# Designing a nanobody against an MPN domain-containing protein

The target is an MPN domain-containing protein from Nitrospirota, possibly just one domain of it.

Target sequence: MLNIKRSDFEVILAHCRSGLPNEACGMLGGRNGSVEKVYPMRNAKPGPDYYEMDAEEQFRVMKDIRESGFELIGLFHSHPTGQAYPSSVDIAQAYWPGTELPNYPDAVYMIVSLMDRARPVARGFSIEEGRVQEVKLSVI

Starting nanobody, numbered sequentially along the chain: QLQLVESGGGLVQAGGSLRLSCTASGSGFNMGWFRQGPGKEREFVAVIFYYDGRKYYVDSVKGRFTISRDNAKNTLYLQMNSLKSEDTAVYYCAAQRTSTSLPLYWGKGTRVTVSS

Backbone model:
């Protein structure tokens, strides 16, 4: 379960909309499944069906998460024309290639679908041990 | 556009040691080693993760190989001790951008031959 304040969820949605027609991405810092800080991030390779977090920005964000006493508890990205479900590429990128070693242990992958611009859909997933399992998002 | 250049391969007797290096033209990557022995598929050897420095090894090299990284030089290392003939392979440096859907980058490889 991933708990998100309404104000933080609105930041995520606004960032995802601002990236259209391209995918947007970012990171979520927090504790015990509760999001404490949203890190909207630049898509360093803009495209409608892929994204790349800027490496130096990601390093800086990870440092800020640690220094704030938080953990990386989630990552998010948008699907401008697709469903709120991880693609085969998203699933593959959750692991070091040729292994089931998670790149981000215990992190929730939030996918924001903008297929219907008026009604965004957000869903969370665990991608570990060769499985994709939905994780409940609780907007409070 | 990431470039990966391996070095340090060579001929070594069983029980000996080698240190492989891989210099990257950029930072911000999970980095690791794969190898391809004669007539075999390319296999995972070791990885070091970018953001927390976690290390993982294939079982056949645990206790003998050590992966490490010098971030100031963008250089990945593989210290290989107690080498066996089955370690004979072309060793490839590999890099994966963190939090991306883009493909893995590969070096050209460096040959390691372990003689009995």
């Amino acid at each position: 379960m991933l708990n998100i304040k309404r104000s933080d969820f609105e930041v995520i949605l606004a960032h995802c909309r601002s990236g259209l027609p391209n995918e947007a991405c970012g990171m979520l810092g927090g504790r015990n499944g509760s999001v404490e800080k949203v890190y909207p991030m630049r898509n360093a390779k803009p495209g409608p069906d892929y994204y790349e977090m800027d490496a130096e920005e990601q390093f800086r964000v990870m440092k800020d998460i640690r220094e704030s006493g938080f953990e990386l508890i989630g990552l998010f990205h948008s699907h401008p024309t697709g469903q709120a479900y991880p693609s085969s590429v998203d699933i593959a990128q959750a692991y070091w290639p040729g292994t089931e070693l998670p790149n981000y242990p215990d992190a929730v992958y939030m996918i924001v679908s903008l297929m219907d611009r008026a009604r965004p859909v957000a869903r969370g997933f665990s991608i570990e041990e060769g499985r994709v399992q939905e994780v409940k998002l609780s907007v409070i | 556009q990431l470039q990966l250049v391996e070095s340090g391969g060579g001929l070594v007797q069983a029980g000996g040691s080698l240190r492989l290096s891989c210099t990257a033209s950029g930072s911000g990557f999970n980095m690791g080693w794969f190898r391809q022995g004669p007539g075999k598929e390319r296999e995972f050897v070791a990885v070091i993760f970018y953001y927390d420095g976690r290390k993982y090894y294939v079982d056949s090299v645990k206790g003998r190989f050590t992966i490490s990284r010098d971030n100031a030089k963008n250089t990945l290392y593989l210290q290989m001790n107690s080498l066996k003939s089955e370690d004979t392979a072309v060793y490839y440096c590999a890099a994966q951008r963190t939090s991306t859907s883009l493909p893995l980058y590969w070096g050209k490889g460096t040959r390691v031959t372990v003689s009995s």

All structures and effects on binding here are computational predictions, not measurements.

## The CDR2 and CDR3 loops

Q: The starting nanobody is the first template, the design to beat. It has no reliable pose, so the contacts of its F49 are unknown. Does F49→H in CDR2 at least match it?

A: No, predicted binding falls short. Neither version docks convincingly, so contacts cannot explain the difference.

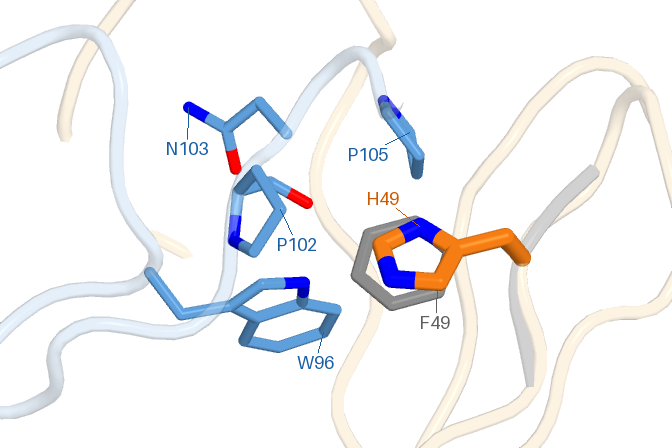
F49→H near target W96, P102, N103 and P105, with the old binder overlaid on the new pose (old side chain gray, new orange, target blue). Each close-up shows one of several predicted models, with close polar atoms joined by dashes; the text counts only contacts that most of the models share.

Q: Still without contacts to go on, what happens to affinity with Y50→W in CDR2 plus T100→S and L104→F in CDR3?

A: Predicted affinity rises, and this becomes the template. A credible pose appears: binder W50 rests on target F59, F104 lies against target W96 and P97, and S100 grazes target Y51, E52 and Q93. Aromatic packing may anchor it, though no substitution is tested alone.

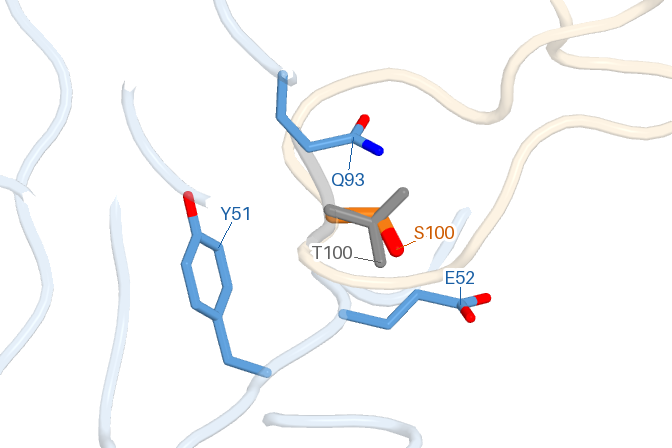
T100→S beside target Y51, E52 and Q93.

Q: Binder R97 forms a salt bridge with target E52, while S100 makes only glancing contacts. True or false: R97→L with S100→A weakens binding.

A: True, predicted binding is much weaker, and the pose becomes uncertain. Losing the charge pair is a plausible cause, although the serine hydroxyl disappears too.

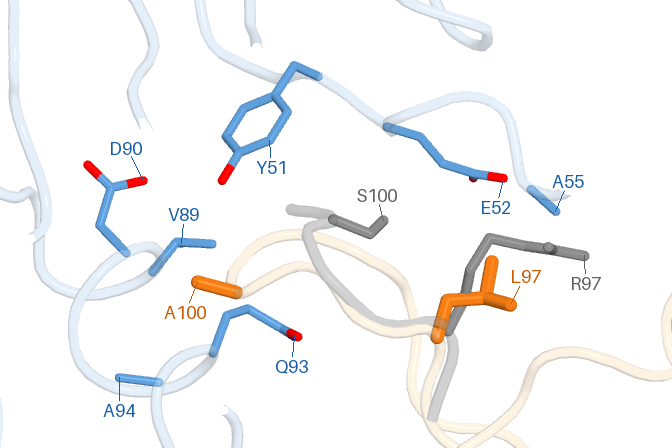
R97→L and S100→A overlaid on the earlier pose, near target Y51, E52 and Q93.

Q: Binder Y51 touches target M62, L72 and Y104, and R97 pairs with target E52. Do Y51→F and R97→K make a better binder?

A: Yes, it is predicted to bind better and becomes the template. The pose shifts, and K97 keeps the salt bridge. F51 meets target M62, I65, R66 and E71, its backbone hydrogen bonding to R66. Dropping the hydroxyl may suit the greasy side chains on this helix.

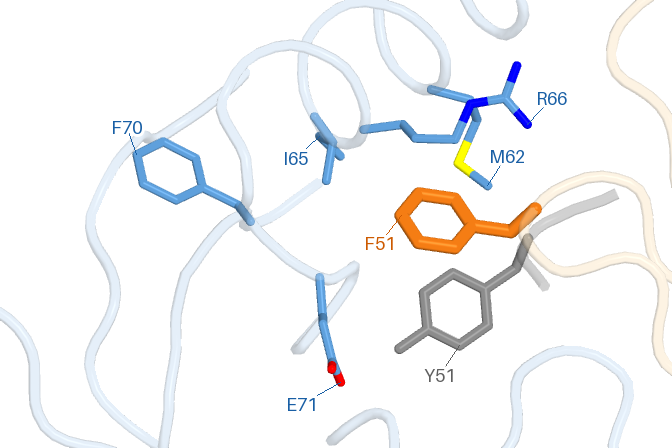
Y51→F near target M62, I65, R66 and E71, with the old binder overlaid on the new pose.

Q: Binder Q96 touches target N103 and Y104. T98 lies against target M53, pairs with its backbone and hydrogen bonds to target Q58 and Y104. Is binding tighter or looser with Q96→N and T98→G?

A: Tighter, by prediction, and both carry forward. N96 contacts target W96 and Y104 and bonds to the target backbone at N103. G98 keeps the M53 pairing and reaches Q58 and Y104 with its own backbone. Smaller residues may let the loop settle closer.

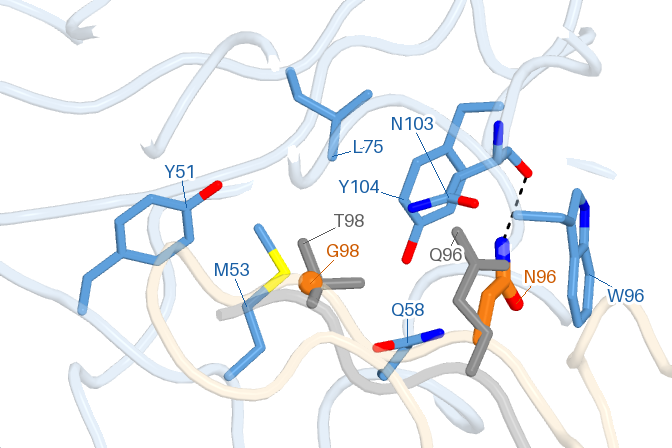
Q96→N and T98→G among target M53, Q58, W96, N103 and Y104.

Q: Binder F51 now contacts target M62, I65, R66 and L72, while K97 and G98 hold the bonds just described. Does a design with F51→Y, K97→R and G98→T hold up against the template?

A: No, predicted binding falls far short, with no dependable pose. All three residues worked in an earlier template, so their effect probably depends on their surroundings.

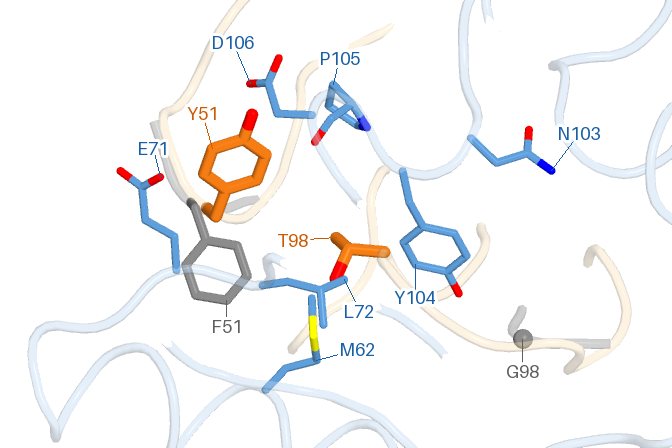
F51→Y and G98→T overlaid on the earlier pose, near target M62, L72 and Y104.

## CDR1 and its neighboring loops

Q: Binder K55, in CDR2, has no lasting contact with the target. What does K55→T do to affinity?

A: Predicted affinity holds about steady, and the template keeps lysine. Threonine finds no partner either, which probably explains the indifference.

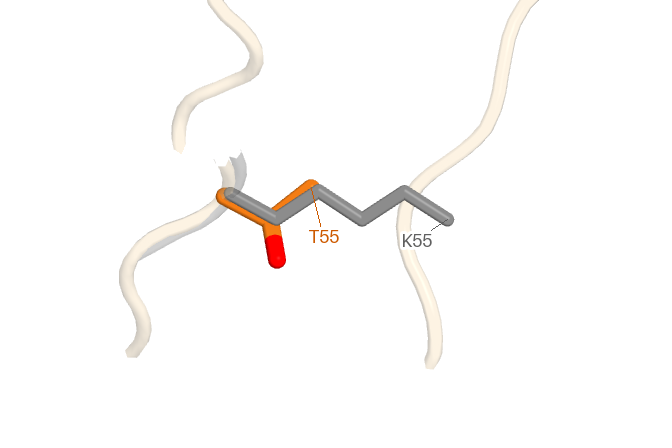
K55→T, with no target residue close enough to show.

Q: In CDR1, S27 touches target F59, and F29 touches target A55 and Q58. In CDR2, R54 rests on target P105 and forms a salt bridge with target D106. True or false: S27→F, F29→Q and R54→L together weaken binding.

A: True, modelled binding weakens. F27 still touches target F59 and Q29 meets target Q58 and M62, but L54 has no steady partner. The lost salt bridge may contribute, as may hydrogen bonds lost from binder N96 and G98.

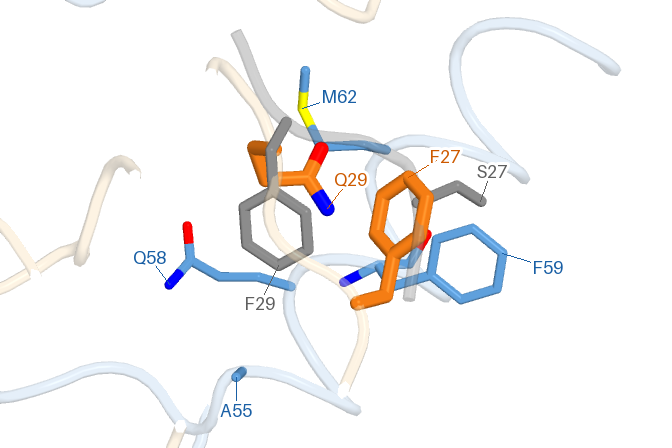
S27→F and F29→Q beside target A55, Q58, F59 and M62.

Q: Binder F51 sits against the target's M62 helix, and G98 bonds to target M53, Q58 and Y104. With K97 left in place, do F51→Y and G98→T give a better binder?

A: No, it is predicted to be far poorer. The new tyrosine touches target M62 and Y104 but leaves I65, R66 and L72. T98 bonds to target Q58 and Y104 but loses the M53 pairing. These two substitutions are therefore costly even without K97→R, though their shares are unknown.

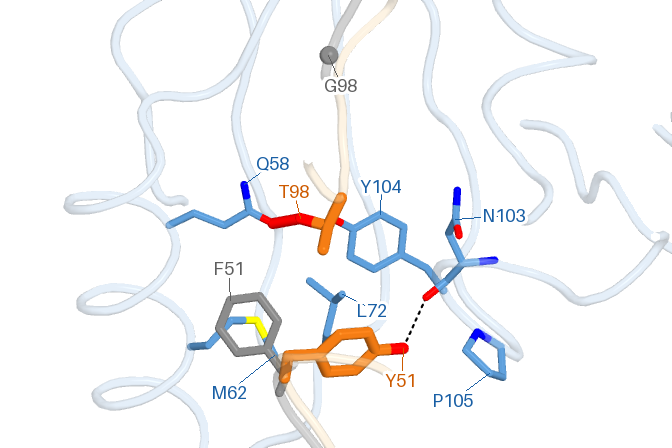
F51→Y and G98→T near target Q58, M62 and Y104, with the old binder overlaid on the new pose.

Q: Binder F29 lies against target A55 and Q58. Does F29→A tighten or loosen binding?

A: Predicted binding tightens, giving a new template. A29 touches target F59, as does binder L2, while S27 lets go of it. Binder W50 gains contact with target K63 and a hydrogen bond to the target backbone at M62. Removing the ring may let the nanobody sit better along this helix.

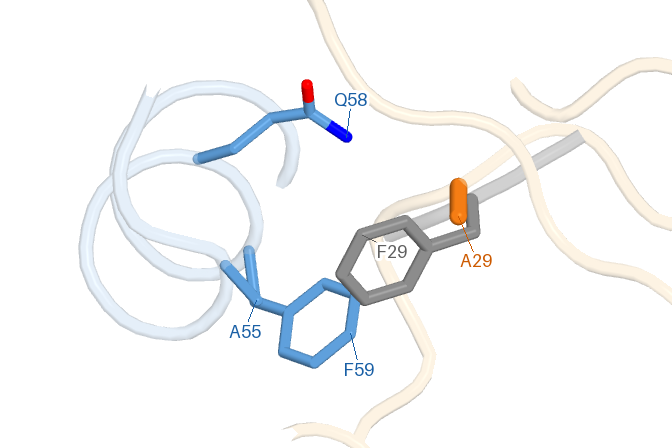
F29→A beside target A55, Q58 and F59.

## CDR3 along target residues 51 to 53

Q: Binder Y56, just past CDR2, touches target L101. K97 pairs with target E52, while S99 touches E52 and bonds to the backbone of target Y51. Does a design with Y56→T, K97→I and S99→Y at least equal the template?

A: No, its predicted binding falls well below. In a shifted pose, T56 only brushes L101, I97 meets target A55, and Y99 lies against target M27 and Y104. The new packing apparently cannot replace the salt bridge and other lost contacts.

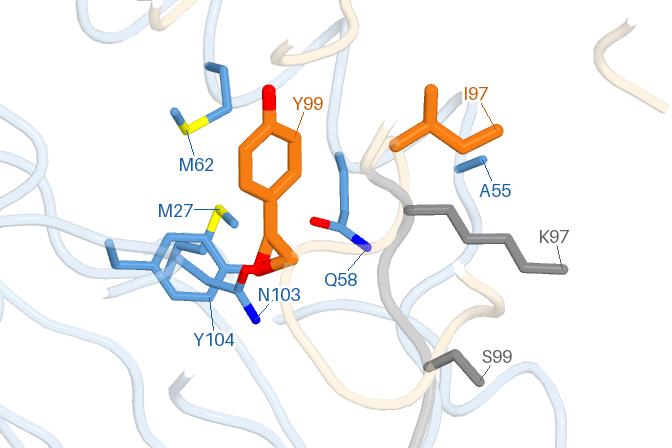
K97→I and S99→Y near target M27, A55, Q58 and Y104, with the old binder overlaid on the new pose.

Q: Binder N96 touches target W96 and Y104 and bonds to target Q58 and N103. G98 bonds through its backbone alone. How does affinity respond to N96→F and G98→N?

A: Computed affinity falls sharply. N98 keeps glycine's bonding partners, but F96 contacts target N103 and Y104 without either of asparagine's hydrogen bonds. Binder L2 and A29 also leave target F59, suggesting that extra bulk disturbs the wider fit.

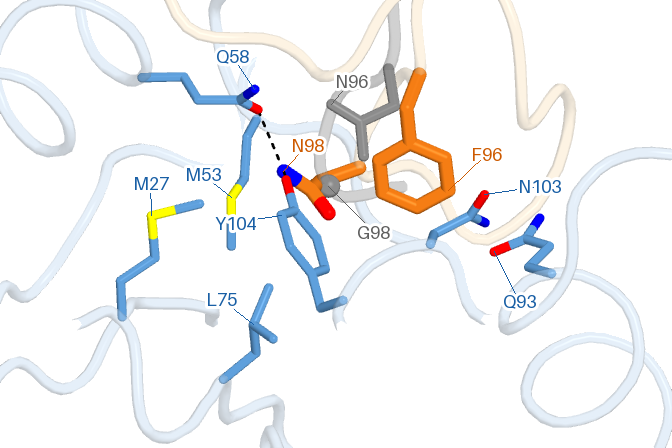
N96→F and G98→N among target M53, Q58, N103 and Y104.

Q: Binder N30 bonds to the backbone of target N103, W50 lies along target M62, K63 and R66, and G98 pairs with target M53. True or false: combining N30→W, W50→F and G98→Y weakens binding.

A: True, and the predicted loss is large. Yet W30 adds packing against target W96, N103 and P105, and Y98 reaches target L75, F76, H77 and Y109. Extra contacts need not mean a better fit: F50 lacks tryptophan's hydrogen bond to M62, and position 98 loses its bond to target Q58. Either loss could contribute.

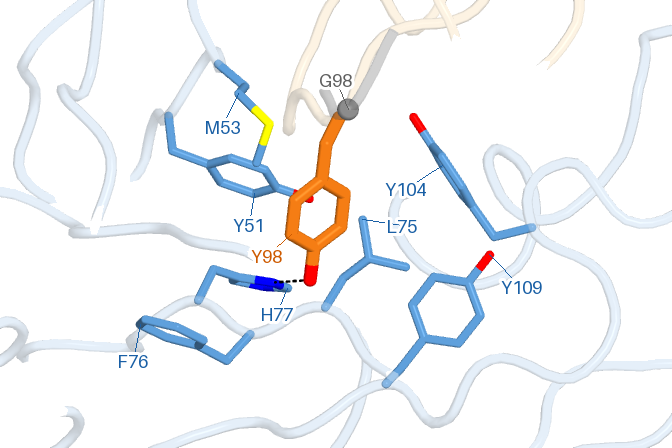
G98→Y among target M53, L75, F76, H77 and Y109.

Q: Binder F49 rests on target P105, and K97 pairs with target E52. Is the design with F49→I and K97→H a better binder?

A: No, it is expected to be much poorer. I49 still touches P105, but H97 leaves E52 for target A55, with backbone bonds to target Q58 and Y104. Histidine is shorter than lysine and mostly neutral, so the missing salt bridge is the likelier cause.

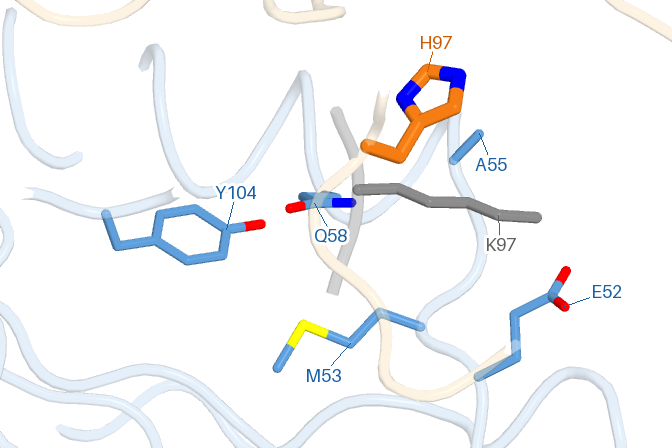
K97→H near target E52, A55, Q58 and Y104.

Q: Binder S99 touches target E52 and bonds to the backbone of target Y51. Is the S99→A design a tighter or looser binder?

A: Much looser, by prediction. A99 contacts target L75 and makes a backbone bond to target Y51, but binder G98 loses its pairing with target M53, and N96 its bond to target Q58. The serine hydroxyl probably helps align the whole loop.

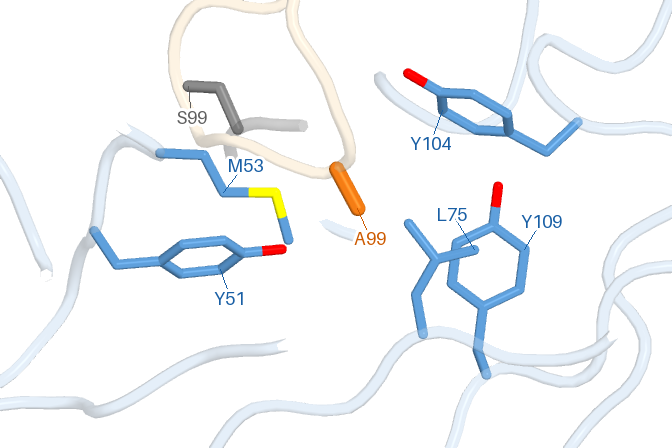
S99→A near target Y51, M53 and L75, with the old binder overlaid on the new pose.

## The whole interface

The best design is the template established by F29→A, which also carries Y50→W, Y51→F, Q96→N, R97→K, T98→G, T100→S and L104→F. It has a confidently modelled interface and is predicted to bind far better than the start.

Final sequence: QLQLVESGGGLVQAGGSLRLSCTASGSGANMGWFRQGPGKEREFVAVIFWFDGRKYYVDSVKGRFTISRDNAKNTLYLQMNSLKSEDTAVYYCAANKGSSSLPFYWGKGTRVTVSS

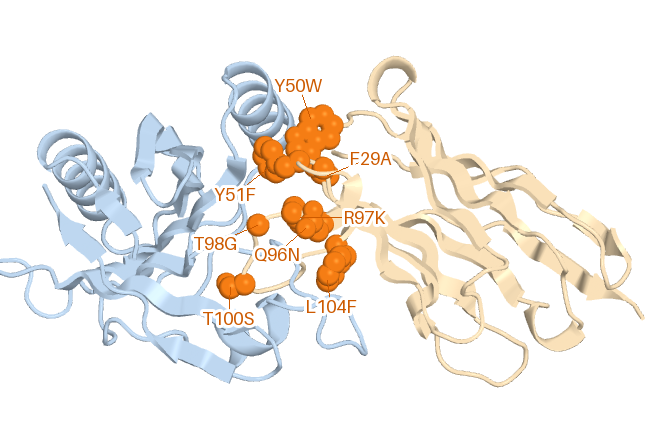
The final complex, with the target pale blue, the binder pale orange and side chains changed from the start as orange spheres.

The predictions favor a compact, polar CDR3: asparagine at 96, a positive charge at 97 facing target E52, glycine at 98 pairing with target M53, and serines at 99 and 100 bonding to the backbone of target Y51. Of these, only S99 is tested alone.

Along the target helix from F59 to R66, they favor a small alanine at binder position 29, tryptophan at 50 and phenylalanine at 51. Binder F34, F44, F104 and W106 provide aromatic cover for the target loop beginning at W96, while binder R54 pairs with target D106. Position 55 tolerates threonine.

The predictions disfavor designs that add bulk at binder positions 96 or 98, remove the charge at 97, restore tyrosine at 51 or give up the serine at 99.